Antibody substitutions against a DUF4345 domain-containing protein

An arginine in a loop near the C-terminus stands out on our target, a DUF4345 domain-containing protein. The starting antibody Fv meets its charged side chain with light-chain carboxylates and its backbone with heavy-chain hydrogen bonds.

Target sequence: MTSNERALVATLAALGALPVASGLRGIMAGPSAVPGGSTANASVDSEYRFVNTFWLAAGMGLWWSLLAPAERATTTRSVLALAGAGGVPRLLSWRSTGRPHPVFQAATVLELVGMPATLAWHNSVFPVGGRRLRSR

Starting Fv: VH: EVQLVESGGGLVQPGGSLRLSCAASGFTFSVYNMNWVRQAPGKGLEWVGQIESKYNSYTTHYAESVKGRFTISRDDSKNSLYLQMNSLKTEDTAVYYCARVHLTDGSLEYWGQGTTVTVSS VL: DIVMTQTPLSLSVTPGQPASISCKSSQSLLDSDGDNGLNWVLQKPGQSPQRLIYEASNRASGVPDRFSGSGSGTDFTLKISRVEAEDVGVYYCMQYYANPTFGQGTKLEIK

Modelled complex:
């Protein structure tokens, strides 16, 4: 792998730690462990733990894709796109309920700015479908 | 770990047909572009053609010397690449290799062991 | 088609001595990303071809560091710093900038 490929894979591996760690915490500890959070009723607690199962799976799926980054490029992009899209619901929450804890402000920036930038970088390094011949 | 094994070579008369196979293992075949390259006895290497992955709609490309006579196909469920050779000429006598295209640089990364095609009266 | 011209076509080298093979293309192989679509392959006697160098200068996995590639655009060189007995075979340059074409080959022999 080139140095640019190694740098991107290292960055993605580090980014994957976020959904793995926060997903596990959400599953095991529920919403009461959220920074700035409080005890939720049983319905919200149940949904929160359930949703975090998917977030954990996304992080693990990202790491799995990095075991063969060129072959599994579509999986990498799907996870990055999903994470980036998650920034929109965070803005809706901010508008509806006010400014969240700084951790979630940072997450919003990472998702809305960082994920598109990372997708552009990934597209320049690992094109889906492989390199194509020039016909002319 | 990565293996490409060609088969189906043999003796055929001019004007005949022959179908070559390449069995792939040790990698996710469906995401790779695949090539056929041939080598006439005592001669250098000659590119025959390429079939692209499913992500590029299995688009094929051919050398002018074989266009219209040869057809490249693949079956991703069987991890297999095929070369259908029709209207064979004595000039088509060669060892035929399949080769895997590297996903990011486009070079021919891995080559099979080859299968021999002899076109003779 | 892009024509690839190799020189020399035959090379006889004393073990331990360097060897150099030139490959010239009829068009530039340099793409917009700054990479050259130039591959060096070795075919040892009785074997199938194997990749040595990709993008003109990058060694493939498992290729000894005595092999090096250089050049850009239309002029490319493969160098072997110290030729060994196992290096015997035919060396081809191949362009993959467009539909692939090969040089004529350079046969390397031990004196």
């Amino acid at each position: 792998m080139t140095s640019n490929e190694r740098a991107l894979v290292a960055t993605l591996a580090a980014l994957g730690a976020l959904p793995v760690a926060s997903g596990l915490r959400g599953i095991m500890a529920g919403p009461s462990a959220v920074p700035g959070g409080s005890t939720a009723n049983a319905s919200v607690d149940s949904e929160y733990r359930f949703v975090n199962t998917f977030w954990l799976a996304a992080g693990m799926g990202l790491w799995w894709s990095l075991l063969a980054p060129a072959e599994r490029a579509t999986t990498t992009r799907s996870v990055l796109a999903l994470a980036g899209a998650g920034g929109v619901p965070r803005l809706l929450s901010w508008r509806s309920t006010g400014r969240p804890h700084p951790v979630f402000q940072a997450a919003t920036v990472l998702e809305l700015v960082g994920m598109p930038a990372t997708l552009a970088w990934h597209n320049s390094v690992f094109p889906v479908g492989g390199r194509r011949l020039r016909s002319r | 770990e990565v293996q490409l094994v060609e088969s189906g070579g043999g003796l055929v008369q001019p004007g005949g047909s022959l179908r070559l196979s390449c069995a792939a293992s040790g990698f996710t075949f469906s995401v790779y572009n695949m090539n056929w390259v041939r080598q006439a006895p005592g001669k250098g290497l000659e590119w025959v053609g390429q079939i692209e992955s499913k992500y590029n709609s299995y688009t094929t490309h051919y050398a002018e010397s074989v266009k219209g006579r040869f057809t490249i196909s693949r079956d991703d469920s069987k991890n297999s690449l095929y070369l259908q050779m029709n209207s064979l000429k004595t000039e088509d006598t060669a060892v035929y290799y399949c080769a895997r295209v590297h996903l990011t640089d486009g070079s021919l990364e891995y080559w099979g062991q080859g299968t021999t095609v002899t076109v003779s009266s | 088609d892009i024509v690839m011209t190799q020189t020399p076509l035959s090379l006889s080298v004393t073990p331990g001595q360097p060897a150099s093979i030139s490959c010239k293309s009829s068009q530039s192989l340099l793409d917009s990303d700054g990479d050259n679509g130039l591959n060096w392959v070795l075919q040892k006697p009785g074997q199938s071809p194997q990749r040595l160098i990709y993008e003109a200068s990058n060694r493939a996995s498992g290729v000894p560091d005595r092999f090096s590639g250089s050049g850009s655009g239309t002029d490319f060189t493969l160098k072997i710093s110290r030729v060994e007995a196992e290096d015997v075979g035919v060396y081809y340059c191949m362009q993959y900038y467009a539909n692939p074409t090969f040089g004529q080959g350079t046969k390397l022999e031990i004196k």

Antibody residues carry H: or L: for the heavy or light chain and are numbered sequentially along each chain; target residues have no prefix. The arginine is Arg131, in a contact strip running from Phe126 to Arg134, with helical Glu5 and Glu71 nearby. Every structure here is predicted, and every effect comes from a computed assessment of the interface, not a measurement. Each step is compared with the parent, the best design so far.

Step 1. Q: H:V31Y replaces a CDR-H1 valine resting against Glu71. Is the prediction a better binder, a worse binder, or an equivalent one? A: A far worse binder. The variant cannot be placed reliably on the target, so its contacts are unknown. An aromatic ring may be too large for the space valine fills.

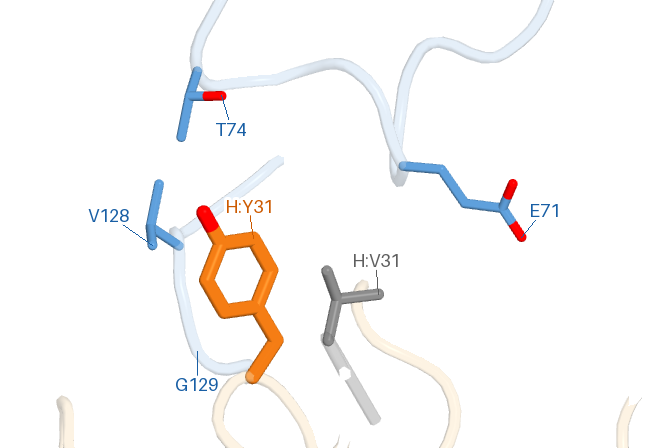
H:V31Y, with the old side chain in gray, the new one in orange, and target residues Glu71, Thr74, Val128 and Gly129 in blue. Only one of the repeated predictions is pictured each time, with dashes for its possible hydrogen bonds; some don't hold up in repeat predictions, and the text doesn't count them.

Step 2. Q: H:G106L adds a side chain to a CDR-H3 glycine that just grazes Arg131. Does it help or hurt predicted binding? A: Neither, and glycine stays. Leucine lies against Arg131, Arg132 and Leu133, but the backbone hydrogen bond from H:Asp105 to Arg131 disappears. The gain and loss may cancel.

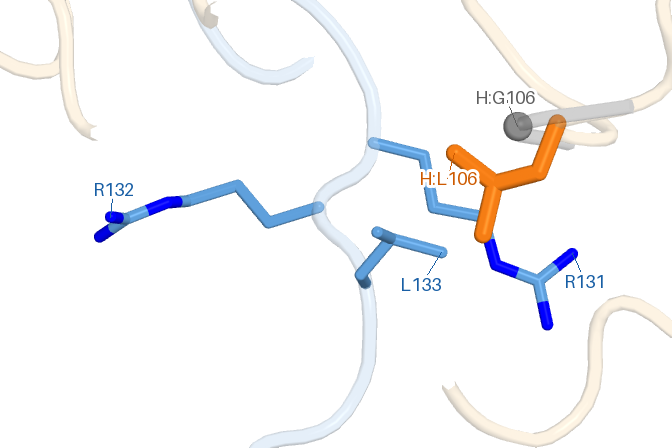
H:G106L beside target residues Arg131, Arg132 and Leu133.

Step 3. Q: H:V31W puts tryptophan in place of the valine touching Glu71. Is the variant expected to gain or lose affinity? A: It loses a great deal of predicted affinity, and no dependable bound arrangement emerges. Tyrosine and tryptophan fare alike, which suggests limited room here.

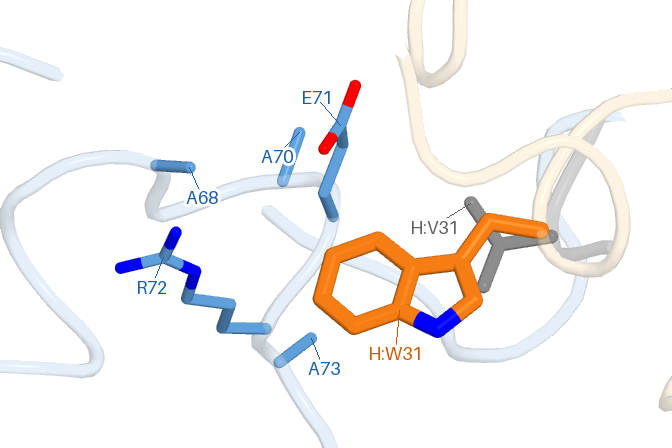
H:V31W laid onto the parent's pose, with target residues Ala68, Ala70, Glu71, Arg72 and Ala73.

Step 4. Q: Consider H:N56E/H:T104E. H:Asn56 hydrogen-bonds to the Gly129 backbone and touches Arg132, while H:Thr104 hydrogen-bonds to Glu5 and touches Phe126. Is the modelled binder better, worse, or equivalent? A: Far worse, with a complex too uncertain to read. A carboxylate near Glu5 could be repelled, and glutamate cannot donate a hydrogen bond as asparagine does, but either substitution could be responsible.

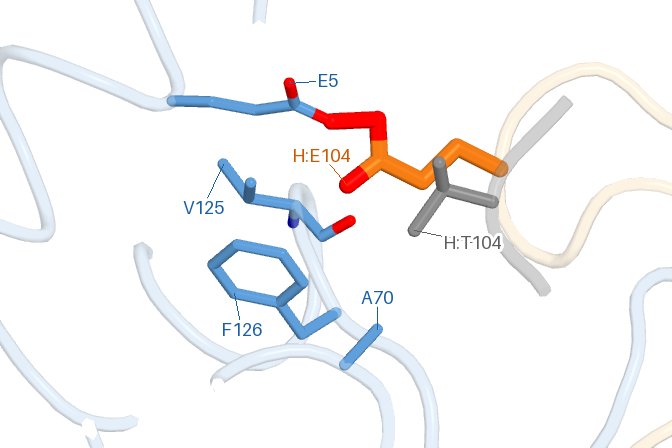
H:T104E with target residues Glu5, Ala70, Val125 and Phe126.

Step 5. Q: H:Y55L/L:N99P changes a CDR-H2 tyrosine lying on Val128 and Gly129, and a CDR-L3 asparagine brushing Leu133 and Arg134. Does the pair help or hurt? A: It helps predicted binding and becomes the parent. Both new residues keep their predecessors' contacts. H:Glu52 now also presses against Arg132 and H:Asn56 against Gly129, while L:Pro100 leaves Leu133. Leucine may let its loop settle closer, or proline may stiffen CDR-L3; the credit cannot be divided.

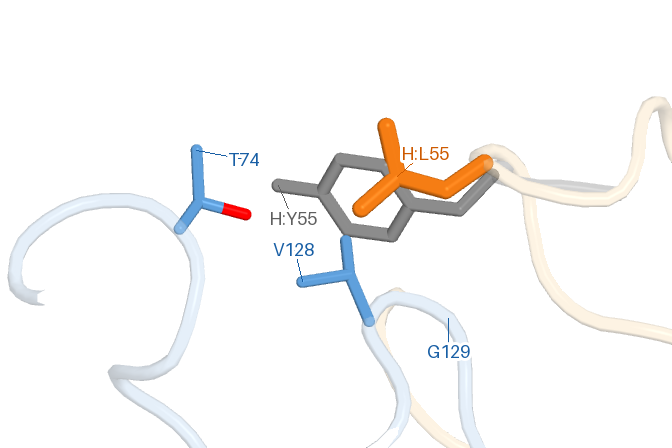
H:Y55L with target residues Thr74, Val128 and Gly129.

Step 6. Q: H:N56F replaces the asparagine that hydrogen-bonds to the Gly129 backbone and sits against Gly129 and Arg132. Does predicted affinity rise or fall? A: It falls. Phenylalanine touches the same residues but cannot form the hydrogen bond. This exposed backbone appears to prefer a donor, which also fits step 4.

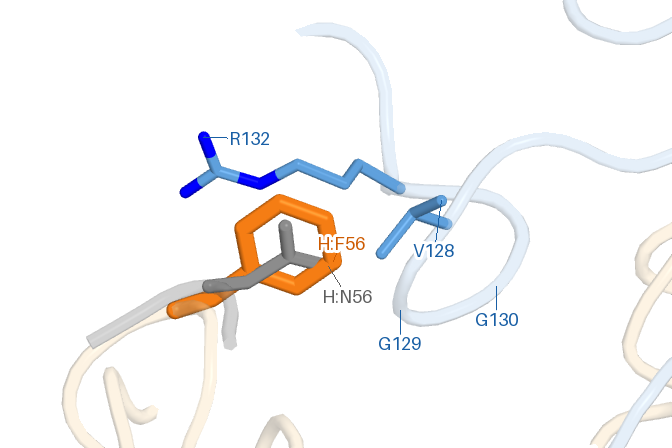
H:N56F with target residues Val128, Gly129, Gly130 and Arg132.

Step 7. Q: H:T104F/L:Y97T exchanges the threonine contacting Glu5 and Phe126 and the tyrosine leaning on Arg134. Better binder, worse binder, or equivalent? A: A far worse binder by prediction, with no trustworthy placement. Phenylalanine may crowd a snug polar position, and threonine may offer Arg134 too little surface. Neither is tested alone.

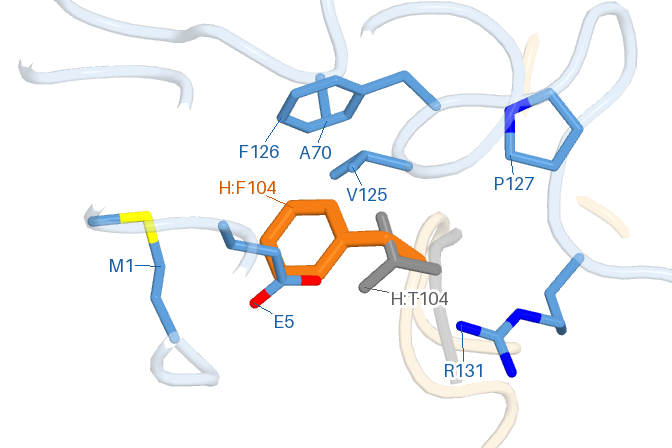
H:T104F amid target residues including Glu5, Ala70, Phe126 and Arg131.

Step 8. Q: H:S53F/L:S32R replaces a heavy-chain serine hydrogen-bonded to the Gly129 backbone and a light-chain serine with no lasting target contact. Does this help or hurt? A: It hurts predicted binding badly. H:Phe53 loses the hydrogen bond and takes over Val128 and Gly129 from H:Leu55. L:Arg32 finds no steady partner, and new contacts of L:Ala98 and L:Pro100 with Leu133 do not compensate. Crowding in CDR-H2 is plausible, but so is repulsion between the added arginine and the target's basic loop.

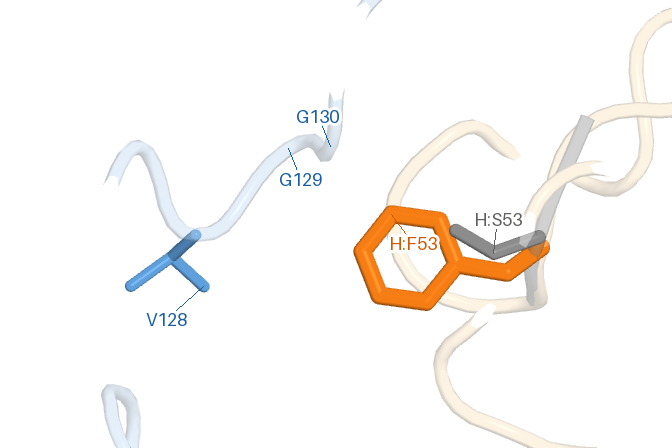
H:S53F with target residues Val128, Gly129 and Gly130.

Step 9. Q: H:L103Y changes a CDR-H3 leucine that touches Ala70 and Glu71 and pairs backbone to backbone with Arg131. Does the variant gain or lose affinity? A: It gains predicted affinity and is carried forward. Tyrosine gives up Glu71, keeps Ala70 and the Arg131 bond, and spreads across Phe126, Pro127, Gly129 and Gly130, hydrogen-bonding to the Pro127 backbone. A flat ring with a polar tip probably suits a glycine-rich stretch, where the main chain is easy to reach.

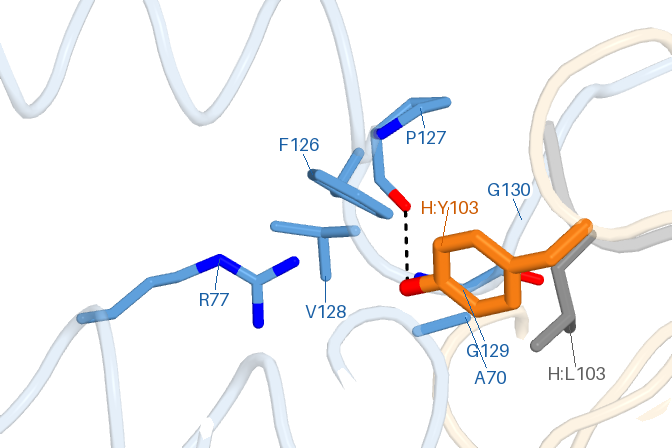
H:L103Y with target residues Ala70, Arg77 and Phe126 through Gly130.

Step 10. Q: L:Y54F removes the hydroxyl from a framework tyrosine that skims Met1. Is the computed binder better, worse, or equivalent? A: Equivalent, so the parent stands. Phenylalanine has no persistent target contact, and elsewhere H:Trp47 meets Leu133. The hydroxyl seems to contribute little.

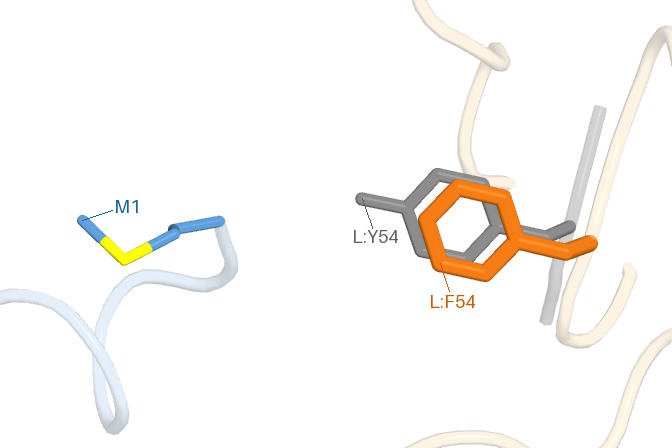
L:Y54F with target residue Met1.

Step 11. Q: H:H102S shrinks a CDR-H3 histidine in marginal contact with Arg131. Does it help or hurt? A: It helps modelled binding, giving a new parent. Serine is just as marginal a partner for Arg131, but H:Asn56 gains a hydrogen bond to the Gly130 backbone. The local contacts do not explain the gain; a smaller residue may let neighbouring loops fit better.

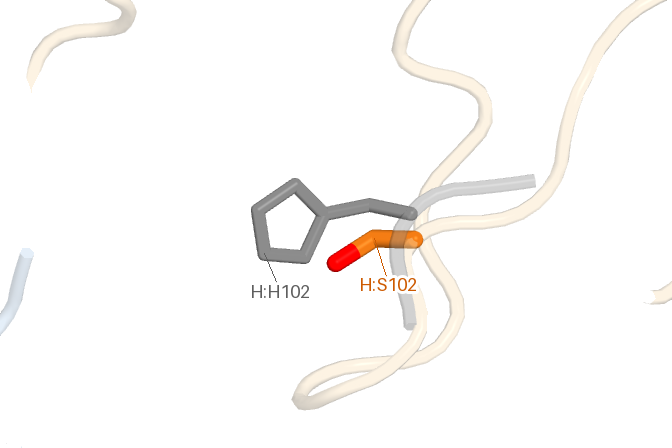
H:H102S, with no target residue near enough to draw.

Step 12. Q: H:T28I replaces a CDR-H1 threonine that touches Glu71 and hydrogen-bonds to it through both backbone and side chain. Is affinity gained or lost? A: Neither; predicted affinity is about unchanged, and threonine stays. Isoleucine still rests on Glu71, without the hydrogen bonds. Such bonds may be worth little where water can replace them.

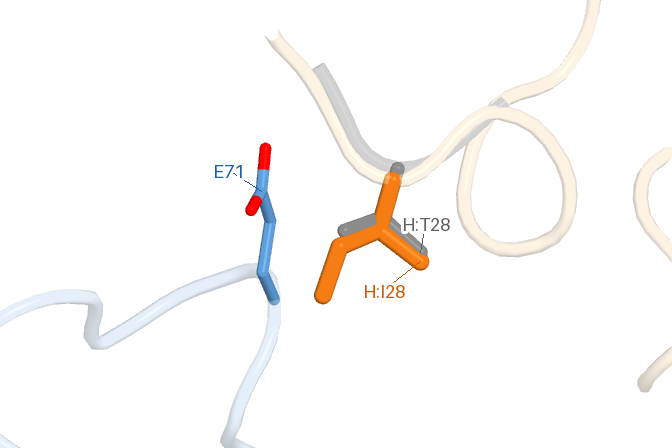
H:T28I with target residue Glu71.

Step 13. Q: L:Y97F takes the hydroxyl off the CDR-L3 ring lying against Arg134. Better binder, worse binder, or equivalent? A: Equivalent in the prediction, and not kept. Phenylalanine retains that contact and adds a backbone hydrogen bond to Arg134, while L:Ala98 loses its own bond there and its contact with Leu133. The ring may matter more than its hydroxyl.

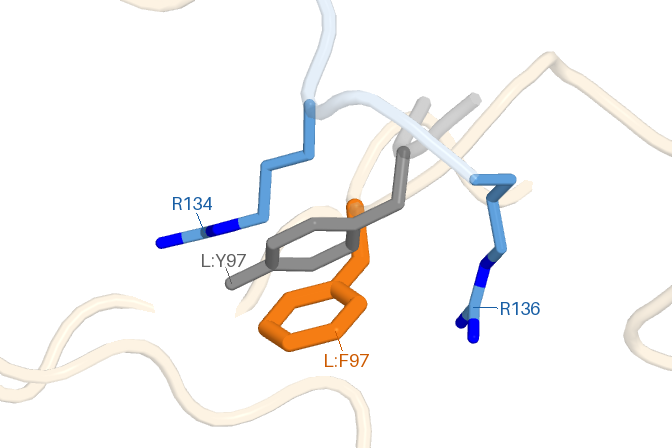
L:Y97F with target residues Arg134 and Arg136.

Step 14. Q: L:A98S adds a hydroxyl to an alanine that touches Leu133 and pairs with the Arg134 backbone. Does it help or hurt predicted binding? A: Neither, so alanine remains. Serine preserves both interactions, as a similarly small residue might. L:Tyr96 gains a main-chain bond with Arg134 while H:Asn56 loses its bond to Gly130, possibly an even trade.

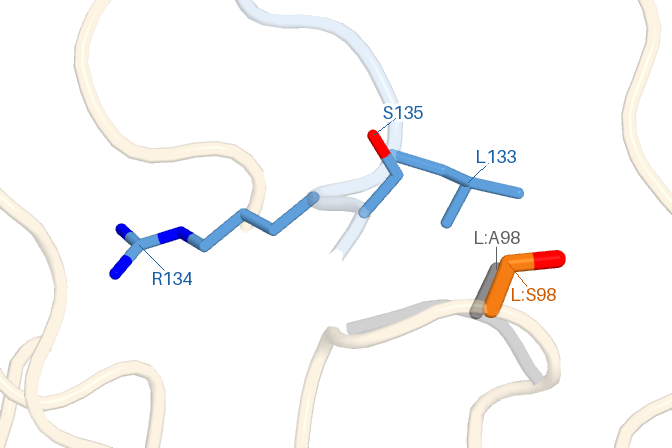
L:A98S with target residues Leu133, Arg134 and Ser135.

Step 15. Q: L:Y54F is applied to the current parent, whose tyrosine lightly brushes Met1 and Thr2. Does the variant gain or lose affinity? A: Neither; computed affinity holds about level, and tyrosine stays. Phenylalanine now settles against Thr2, but as in step 10, this position appears peripheral.

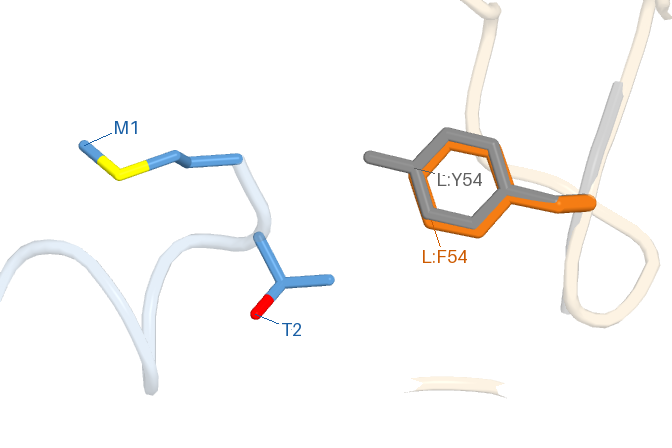
L:Y54F with target residues Met1 and Thr2.

The best design overall comes from step 11. It carries H:Y55L/H:H102S/H:L103Y/L:N99P and is predicted to bind far better than the start.

Final Fv: VH: EVQLVESGGGLVQPGGSLRLSCAASGFTFSVYNMNWVRQAPGKGLEWVGQIESKLNSYTTHYAESVKGRFTISRDDSKNSLYLQMNSLKTEDTAVYYCARVSYTDGSLEYWGQGTTVTVSS VL: DIVMTQTPLSLSVTPGQPASISCKSSQSLLDSDGDNGLNWVLQKPGQSPQRLIYEASNRASGVPDRFSGSGSGTDFTLKISRVEAEDVGVYYCMQYYAPPTFGQGTKLEIK

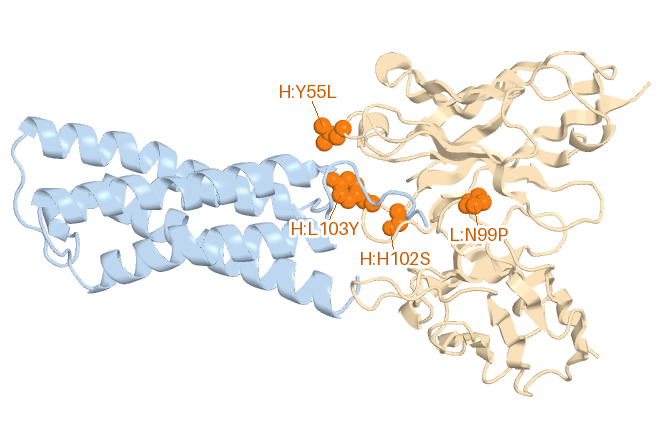
The whole final complex, with the target in pale blue, the antibody in pale orange, and side chains that differ from the start as orange spheres.

What does this target want? The predictions favor a binder that follows the backbone from Pro127 to Arg134. That calls for tyrosine at H:103 to cover the loop and bond to it, and compact hydrogen-bond donors, H:Ser53 and H:Asn56, beside Gly129. Serine is preferred to histidine at H:102, and H:Leu55 and L:Pro99 are favored as a pair.

In the final model, H:Asn33, H:Tyr103 and H:Thr104 hold Arg131 through hydrogen bonds involving backbone. Its initial salt bridges are absent, and the charge pairs are H:Glu52 with Arg132 and L:Asp31 with Arg134. Leu133 nestles among H:Trp47, H:Gln50, H:His61, L:Ala98 and L:Pro100. Either tyrosine or phenylalanine serves at L:97 against Arg134, while H:28, L:54, L:98 and H:106 tolerate the substitutions tried.

The predictions disfavor large aromatics at H:31, beside Glu71, and phenylalanine at H:56. Less certainly, because the evidence comes from pairs, they argue against bulk at H:53, glutamate at H:56, glutamate or phenylalanine at H:104, arginine at L:32, and losing the ring at L:97.